# Designing a minibinder against a Nudix hydrolase domain

A tryptophan on a beta strand is the most distinctive residue of this site, which also includes aliphatic side chains, several lysines and arginines, and the target's C-terminal tail. The target is a Nudix hydrolase domain-containing protein from Nitrobacteraceae, and the binder is a helical miniprotein of 81 residues.

Target sequence: MTKASKLVAAKGGKVLLVRRRIDGRWMFPGGRKQARETAKDCLKREIREELPKLKLGRLRLWKEVTAKNKRSGRKMSDAIFIAKHAKGRLEIGDKKEIDRAVWQKPYGLSLTPTSRYIRDQLFPRKAD

Starting binder: QNFVPINKDQAKQLAQDALEAIDALRVLGGLMSPEGLKKHQEIRQKVIDAHADFLAGKISSEEAQKRFQAAMLEQADLMSQ

Here is the predicted structure of the unmutated complex.
């Protein structure tokens, strides 16, 4: 099973999103878990690498989302954490995989599938 | 906005998902005031009541889903203030 951790942080009605360099899709920050770390430690390490000036408050696990990869049959699991607050600059670290970090409304964006699920669950848009 | 009809097991899951989202939104918003906590509990109760009303046959699956979503939106609006 492939495991990853994702961060949900909000400020002033906006959420923290990063843009993936290879395809320009937006996603909640995070990355793949290494074998001997917890899901929470994975998230802390990934944020330190991607957004080194960001300081996070207490992390709470919201949900673990599991899906099966149809091609490989491998299960994929995302542990989704909520930070009570996040402060600091959104300077991009050495990681070659992202090229933007923005506090923004999560609508009108091309989101990765897991991040679209998170958006739909936590930030539903009012029907008009 | 069109809601697909749901059965009782699906309604239970959607109600639980709504409550979990409402609780997550409270954490994100950092509600500390007695007034904010009271509003949060009232919003949770709306989901609980809608689920019970659906199980009792008092409202349709469409109405229950509308109420679940409305409760989540209400909590999200509290977080944007």
């Amino acid at each position: 099973m492939t495991k990853a951790s994702k961060l949900v942080a909000a400020k002033g009605g906006k959420v923290l999103l990063v843009r993936r360099r290879i395809d320009g899709r937006w996603m909640f920050p995070g990355g793949r878990k290494q074998a001997r770390e917890t899901a929470k430690d994975c998230l802390k390490r990934e944020i330190r690498e991607e957004l080194p000036k960001l300081k996070l408050g207490r992390l709470r696990l919201w949900k673990e989302v599991t899906a099966k990869n149809k091609r490989s049959g491998r299960k994929m699991s995302d542990a989704i954490f909520i930070a009570k607050h996040a402060k600091g600059r959104l300077e991009i670290g050495d990681k070659k995989e992202i090229d933007r970090a923005v506090w923004q409304k999560p609508y009108g964006l091309s989101l990765t599938p897991t991040s679209r699920y998170i958006r739909d669950q936590l930030f539903p848009r009012k029907a008009d | 906005q069109n809601f697909v009809p749901i059965n009782k097991d699906q309604a239970k899951q959607l109600a639980q998902d709504a409550l979990e989202a409402i609780d997550a939104l409270r954490v994100l918003g950092g509600l500390m005031s007695p007034e904010g906590l009271k509003k949060h509990q009232e919003i949770r109760q709306k989901v609980i009541d809608a689920h019970a009303d659906f199980l009792a046959g008092k409202i349709s699956s469409e109405e229950a889903q509308k109420r679940f979503q409305a409760a989540m939106l209400e909590q999200a609006d509290l977080m944007s203030q």

All structures and binding outcomes here are computed predictions, with nothing measured at the bench. Each variant is made from, and compared with, the best design so far, called the reference.

## 1. M32D

Following M32D, predicted binding to the target is enhanced. The starting design, with Met32 in a binder loop, cannot be placed reliably on the target, whereas the variant docks with Asp32 forming a salt bridge to the target's Lys84. Pairing a carboxylate with that lysine probably helps set the binder's orientation. The edit is carried forward.

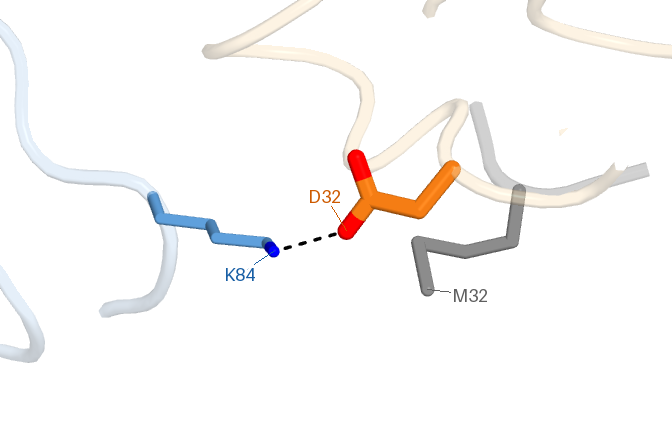
M32D beside target Lys84, with the old side chain in gray, the new one in orange and the target's residues in blue. Only one of the repeated predictions is pictured each time, with dashes for its possible hydrogen bonds; the text follows the consensus of the predictions, so the two can differ.

## 2. M72V

M72V yields a binder that is predicted to grip the target more firmly than the reference does. In binder helix 3, Met72 only grazes the target's Gln121 and Pro124. Val72 rests against Pro124, and the binder's Gln69 now meets that proline too. The compact side chain may let the helix settle closer to the proline ring, and the edit is kept.

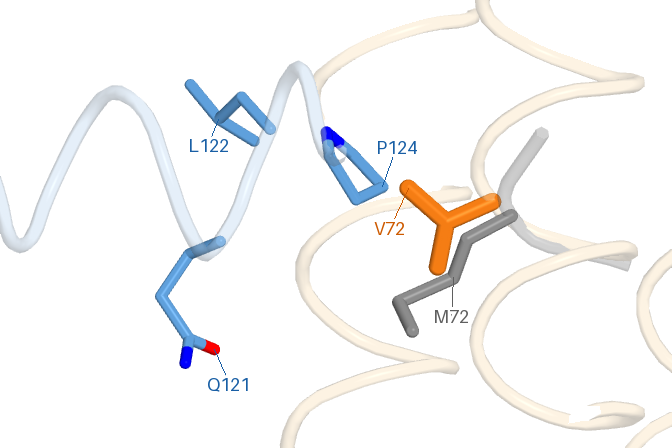
M72V with target Gln121, Leu122 and Pro124.

## 3. L28Q

Due to L28Q, the modelled interaction is severely undermined. Leu28, in binder helix 1, nestles among the target's Val8, Ala9, Ala10, Ile82 and Phe123, and with glutamine there no dependable binding mode emerges. These nonpolar side chains offer an amide no hydrogen-bonding partner, so burying it is probably costly. Leu28 stays.

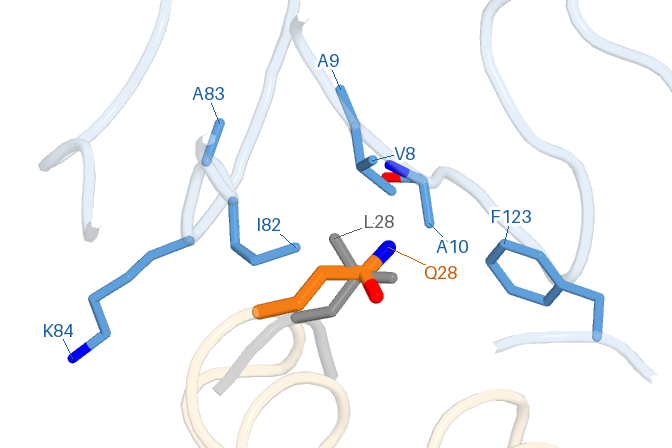
L28Q laid onto the reference pose, among target residues including Val8, Ala9, Ala10, Ile82 and Phe123.

## 4. V27Y

Scoring V27Y suggests essentially unchanged binding to the target. Val27 in binder helix 1 lies against the target's Arg60 and Lys84. Tyrosine keeps those contacts, reaches Ile82 and hydrogen-bonds to the backbone of Arg58. The contacts do not explain why these additions bring no clear gain, and the reference keeps valine.

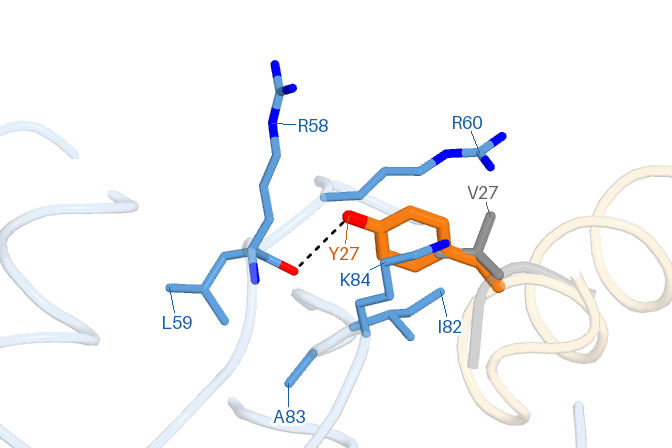
V27Y with target residues including Arg58, Arg60, Ile82 and Lys84.

## 5. S80T

The expected effect of S80T is that binding gets neither appreciably stronger nor weaker. At the end of binder helix 3, serine and threonine alike just brush the target's Gly13. An extra methyl group at the rim of the interface seems to have little to act on, so the edit is not adopted.

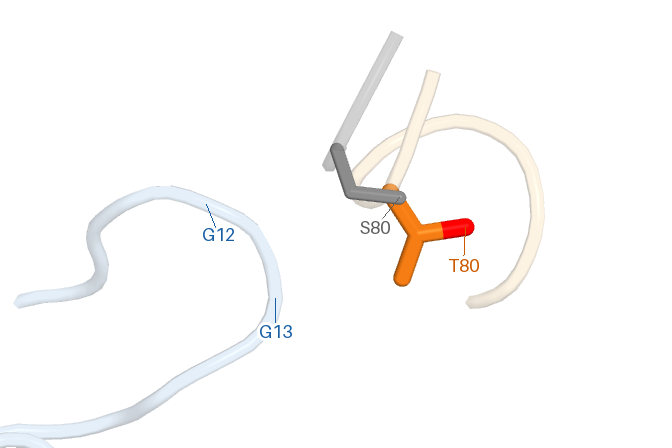
S80T near target Gly12 and Gly13.

## 6. A24L

Set against the reference, the A24L variant is predicted to bind far worse. Ala24 in binder helix 1 tucks its methyl group against the target's Trp62, the strand tryptophan, and Ile82. With leucine, the binder has no convincing placement. Leucine suits these neighbours chemically, so lack of room is the likelier problem. Alanine is retained.

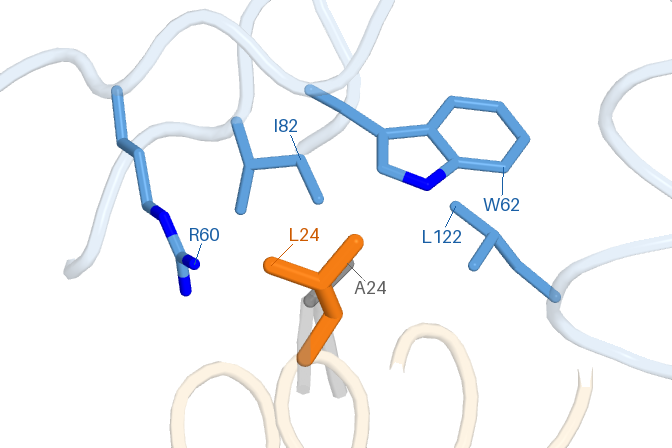
A24L with target Arg60, Trp62, Ile82 and Leu122.

## 7. A24T

Following A24T, computed binding is sharply reduced. Alanine's fit against the target's Trp62 and Ile82 again gives way to an uncertain complex. Threonine is only modestly larger, but it branches right beside the backbone, adds a hydroxyl and is less comfortable in a helix. Even this much bulk appears excessive, and the edit is dropped.

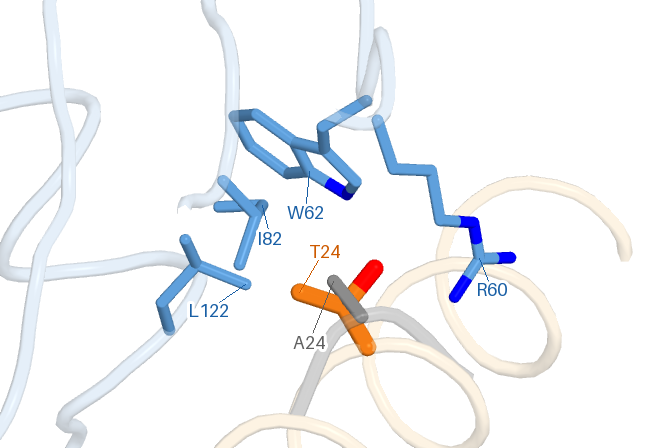
A24T with target Arg60, Trp62, Ile82 and Leu122.

## 8. A24R

A24R yields a binder expected to hold the target far less firmly than the reference. Arginine can stack on a tryptophan ring, yet no reliable arrangement replaces alanine's contact with the target's Trp62 and Ile82. Nonpolar, polar and charged replacements have all fared badly, which points to size as the shared cause. Ala24 remains.

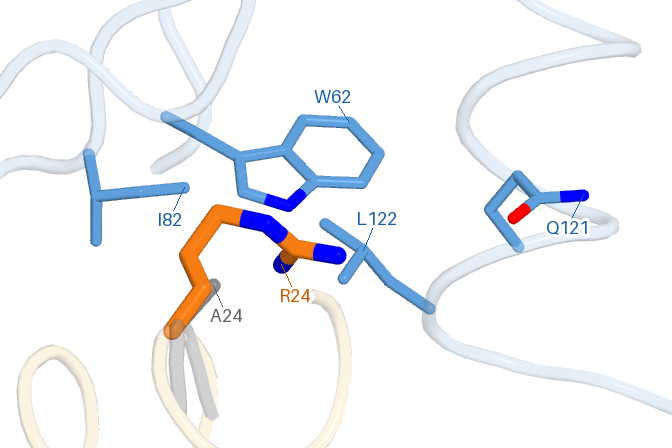
A24R laid onto the reference pose, with target Trp62, Ile82, Gln121 and Leu122.

## 9. D32L

Due to D32L, the predicted interaction is undermined. The binder loop gives up its salt bridge to the target's Lys84, and Leu32 finds no lasting partner in exchange. Both methionine and leucine trail aspartate here, supporting the idea that the negative charge is what counts. The reference keeps Asp32.

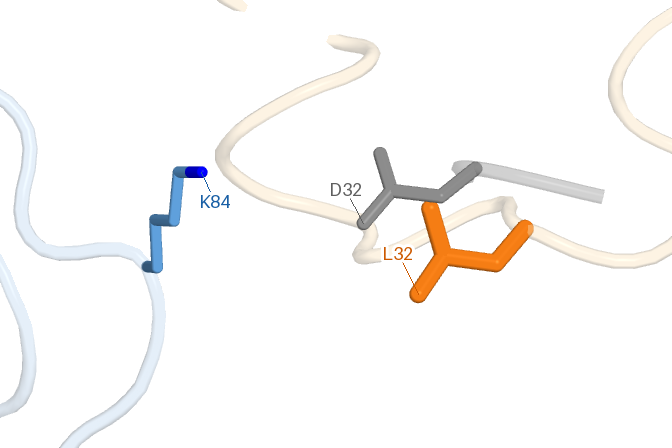
D32L beside target Lys84.

## 10. L28F

Modelling L28F suggests much poorer binding to the target. Leucine fills the patch formed by the target's Val8, Ala9, Ala10, Ile82 and Phe123, while phenylalanine leaves the docking unresolved. Taken with the glutamine variant, this implies that the patch needs a matching shape as well as nonpolar character, and that a broad, rigid ring does not fit. Leucine is retained.

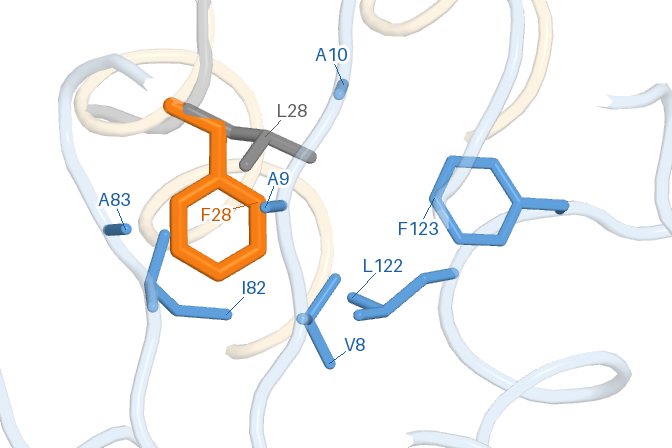
L28F laid onto the reference pose, among target residues including Val8, Ala10, Ile82 and Phe123.

## 11. L73Y

The predicted effect of L73Y is that binding gets weaker. Leu73 in binder helix 3 lies along Pro124, Arg125 and Lys126 of the target's tail, and tyrosine touches the same stretch. Elsewhere, however, binder Gln69 loses target Pro124, and binder Met79 loses target Ala10. The larger side chain may prop the helix away from the surface. The edit is set aside.

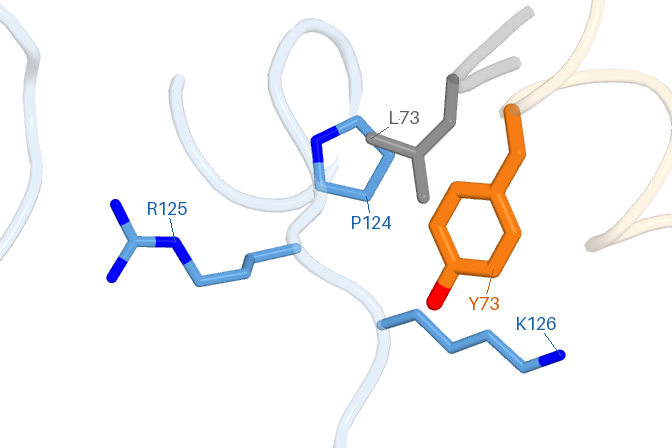
L73Y with target Pro124, Arg125 and Lys126.

## 12. L73F

Compared with the reference, the L73F variant has its computed binding judged worse. Phenylalanine keeps leucine's contacts with the target's Pro124, Arg125 and Lys126, but binder Gln69 again parts from Pro124. Since this happens with or without tyrosine's hydroxyl, the bulk of the ring is the probable cause. The reference is unchanged.

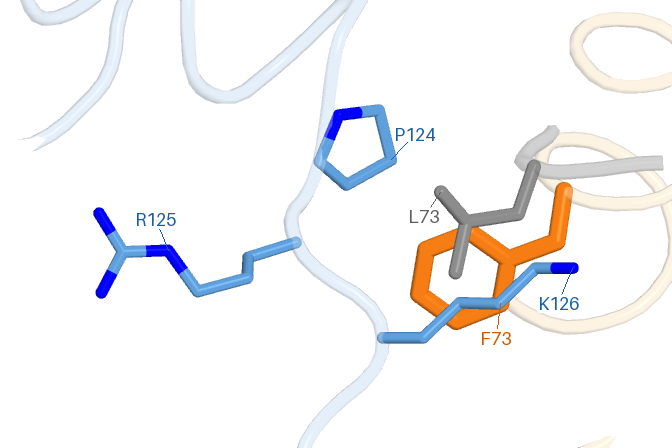
L73F with target Pro124, Arg125 and Lys126.

## 13. V27W

Following V27W, predicted binding is about unaltered. Beyond valine's contacts with the target's Arg60 and Lys84, tryptophan leans on Arg58 and Ile82 and hydrogen-bonds to their backbones. The binder's Arg26 also ends up near target Lys84, and repulsion between them could offset some benefit. Tyrosine was neutral too, though, so this position may simply be tolerant. Val27 stays.

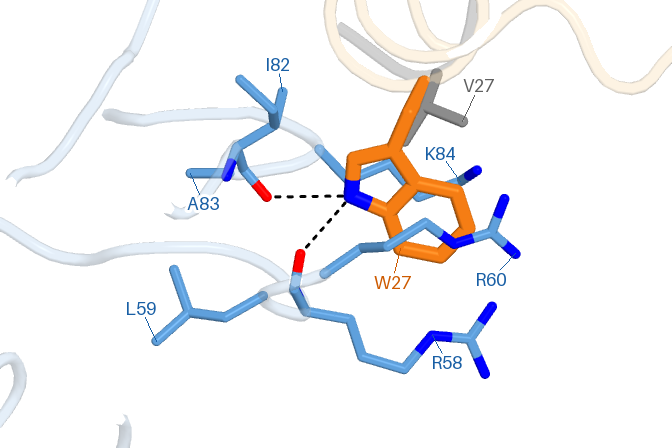
V27W with target residues including Arg58, Arg60, Ile82 and Lys84.

## 14. L73A

L73A yields a binder predicted to grip the target far more firmly than the reference. Where leucine pressed on the target's Pro124, Arg125 and Lys126, alanine only skims Pro124 and Lys126. Farther along helix 3, binder Met79 gains a backbone-to-backbone hydrogen bond with target Gly13, and binder Ser80 gains a hydrogen bond to target Lys105. A hydrogen bond from the backbone of binder Glu20 to target Trp62 is lost.

Alanine thus ranks above leucine, and leucine above both aromatics. A reasonable inference is that bulk here acts as a wedge, and removing it lets the end of the helix seat better. This variant becomes the reference.

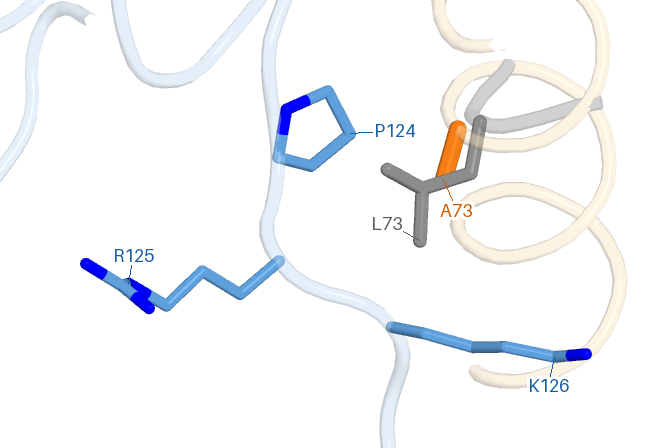
L73A with target Pro124, Arg125 and Lys126.

## 15. L25Y

Due to L25Y, the computed interaction is badly undermined. Leu25 in binder helix 1 makes nonpolar contact with the target's Leu122 and Phe123, whereas the tyrosine variant cannot be docked with any certainty. A long ring with a polar tip is probably hard to accommodate in that space. Leu25 is kept.

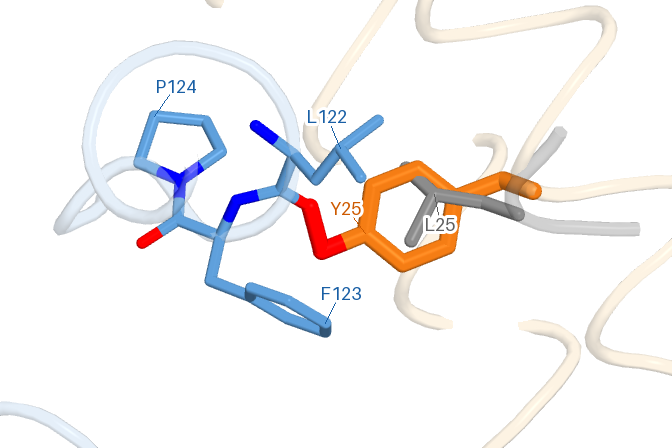
L25Y with target Leu122, Phe123 and Pro124.

## 16. A70N

Modelling A70N suggests better binding to the target. Ala70 in binder helix 3 makes no consistent contact, while Asn70 lies against the target's Lys126 and hydrogen-bonds to the backbone of Ala127. In addition, binder Phe3 now touches Ala127, and binder Gln69 bonds to the backbone of target Arg125. An amide suits the exposed peptide groups of a loop and may help pin the tail in place. The edit is carried forward.

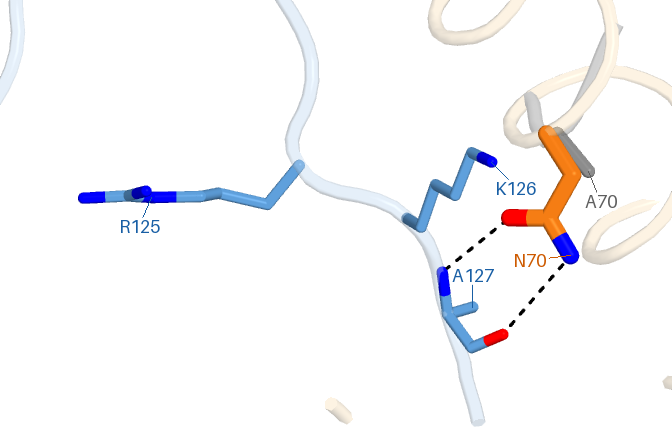
A70N with target Arg125, Lys126 and Ala127.

## What this target wants from a binder

The best design overall combines M32D, M72V, L73A and A70N. It is predicted to bind far better than the start, with a confidently modelled interface.

Final binder: QNFVPINKDQAKQLAQDALEAIDALRVLGGLDSPEGLKKHQEIRQKVIDAHADFLAGKISSEEAQKRFQNAVAEQADLMSQ

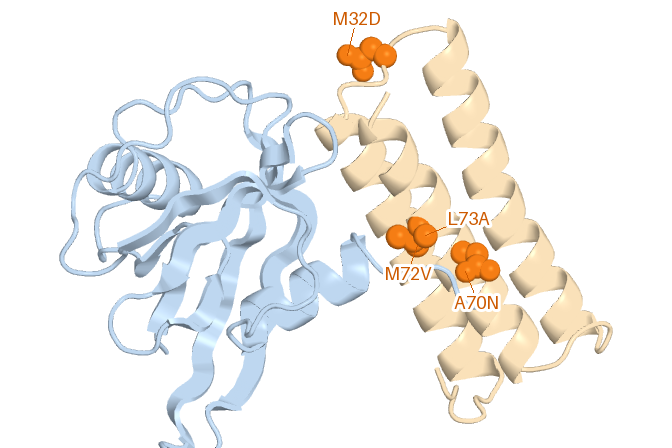
The final complex, with the target in pale blue, the binder in pale orange and the side chains that differ from the start as orange spheres.

On binder helix 1, the predictions favor a closely fitted nonpolar core: a small Ala24 against the target's Trp62 and Ile82, Leu25 against Leu122 and Phe123, and Leu28 in the patch around Val8 and Ala10. Around that core they favor acidic side chains facing lysines. Binder Asp32 pairs with target Lys84, and binder Asp17 and Glu20, though never varied, pair with target Lys63.

On helix 3, they favor compact side chains beside the target's Pro124, namely Val72 and Ala73, along with the amides of Gln69 and Asn70 to bond with the backbone of the tail. Binder positions 27 and 80 accept the replacements tried without clear benefit. The changes to avoid, according to the predictions, are enlarging Ala24, putting the tested aromatic rings at 25, 28 or 73, burying a polar group at 28, and trading the charge at 32 for a nonpolar side chain.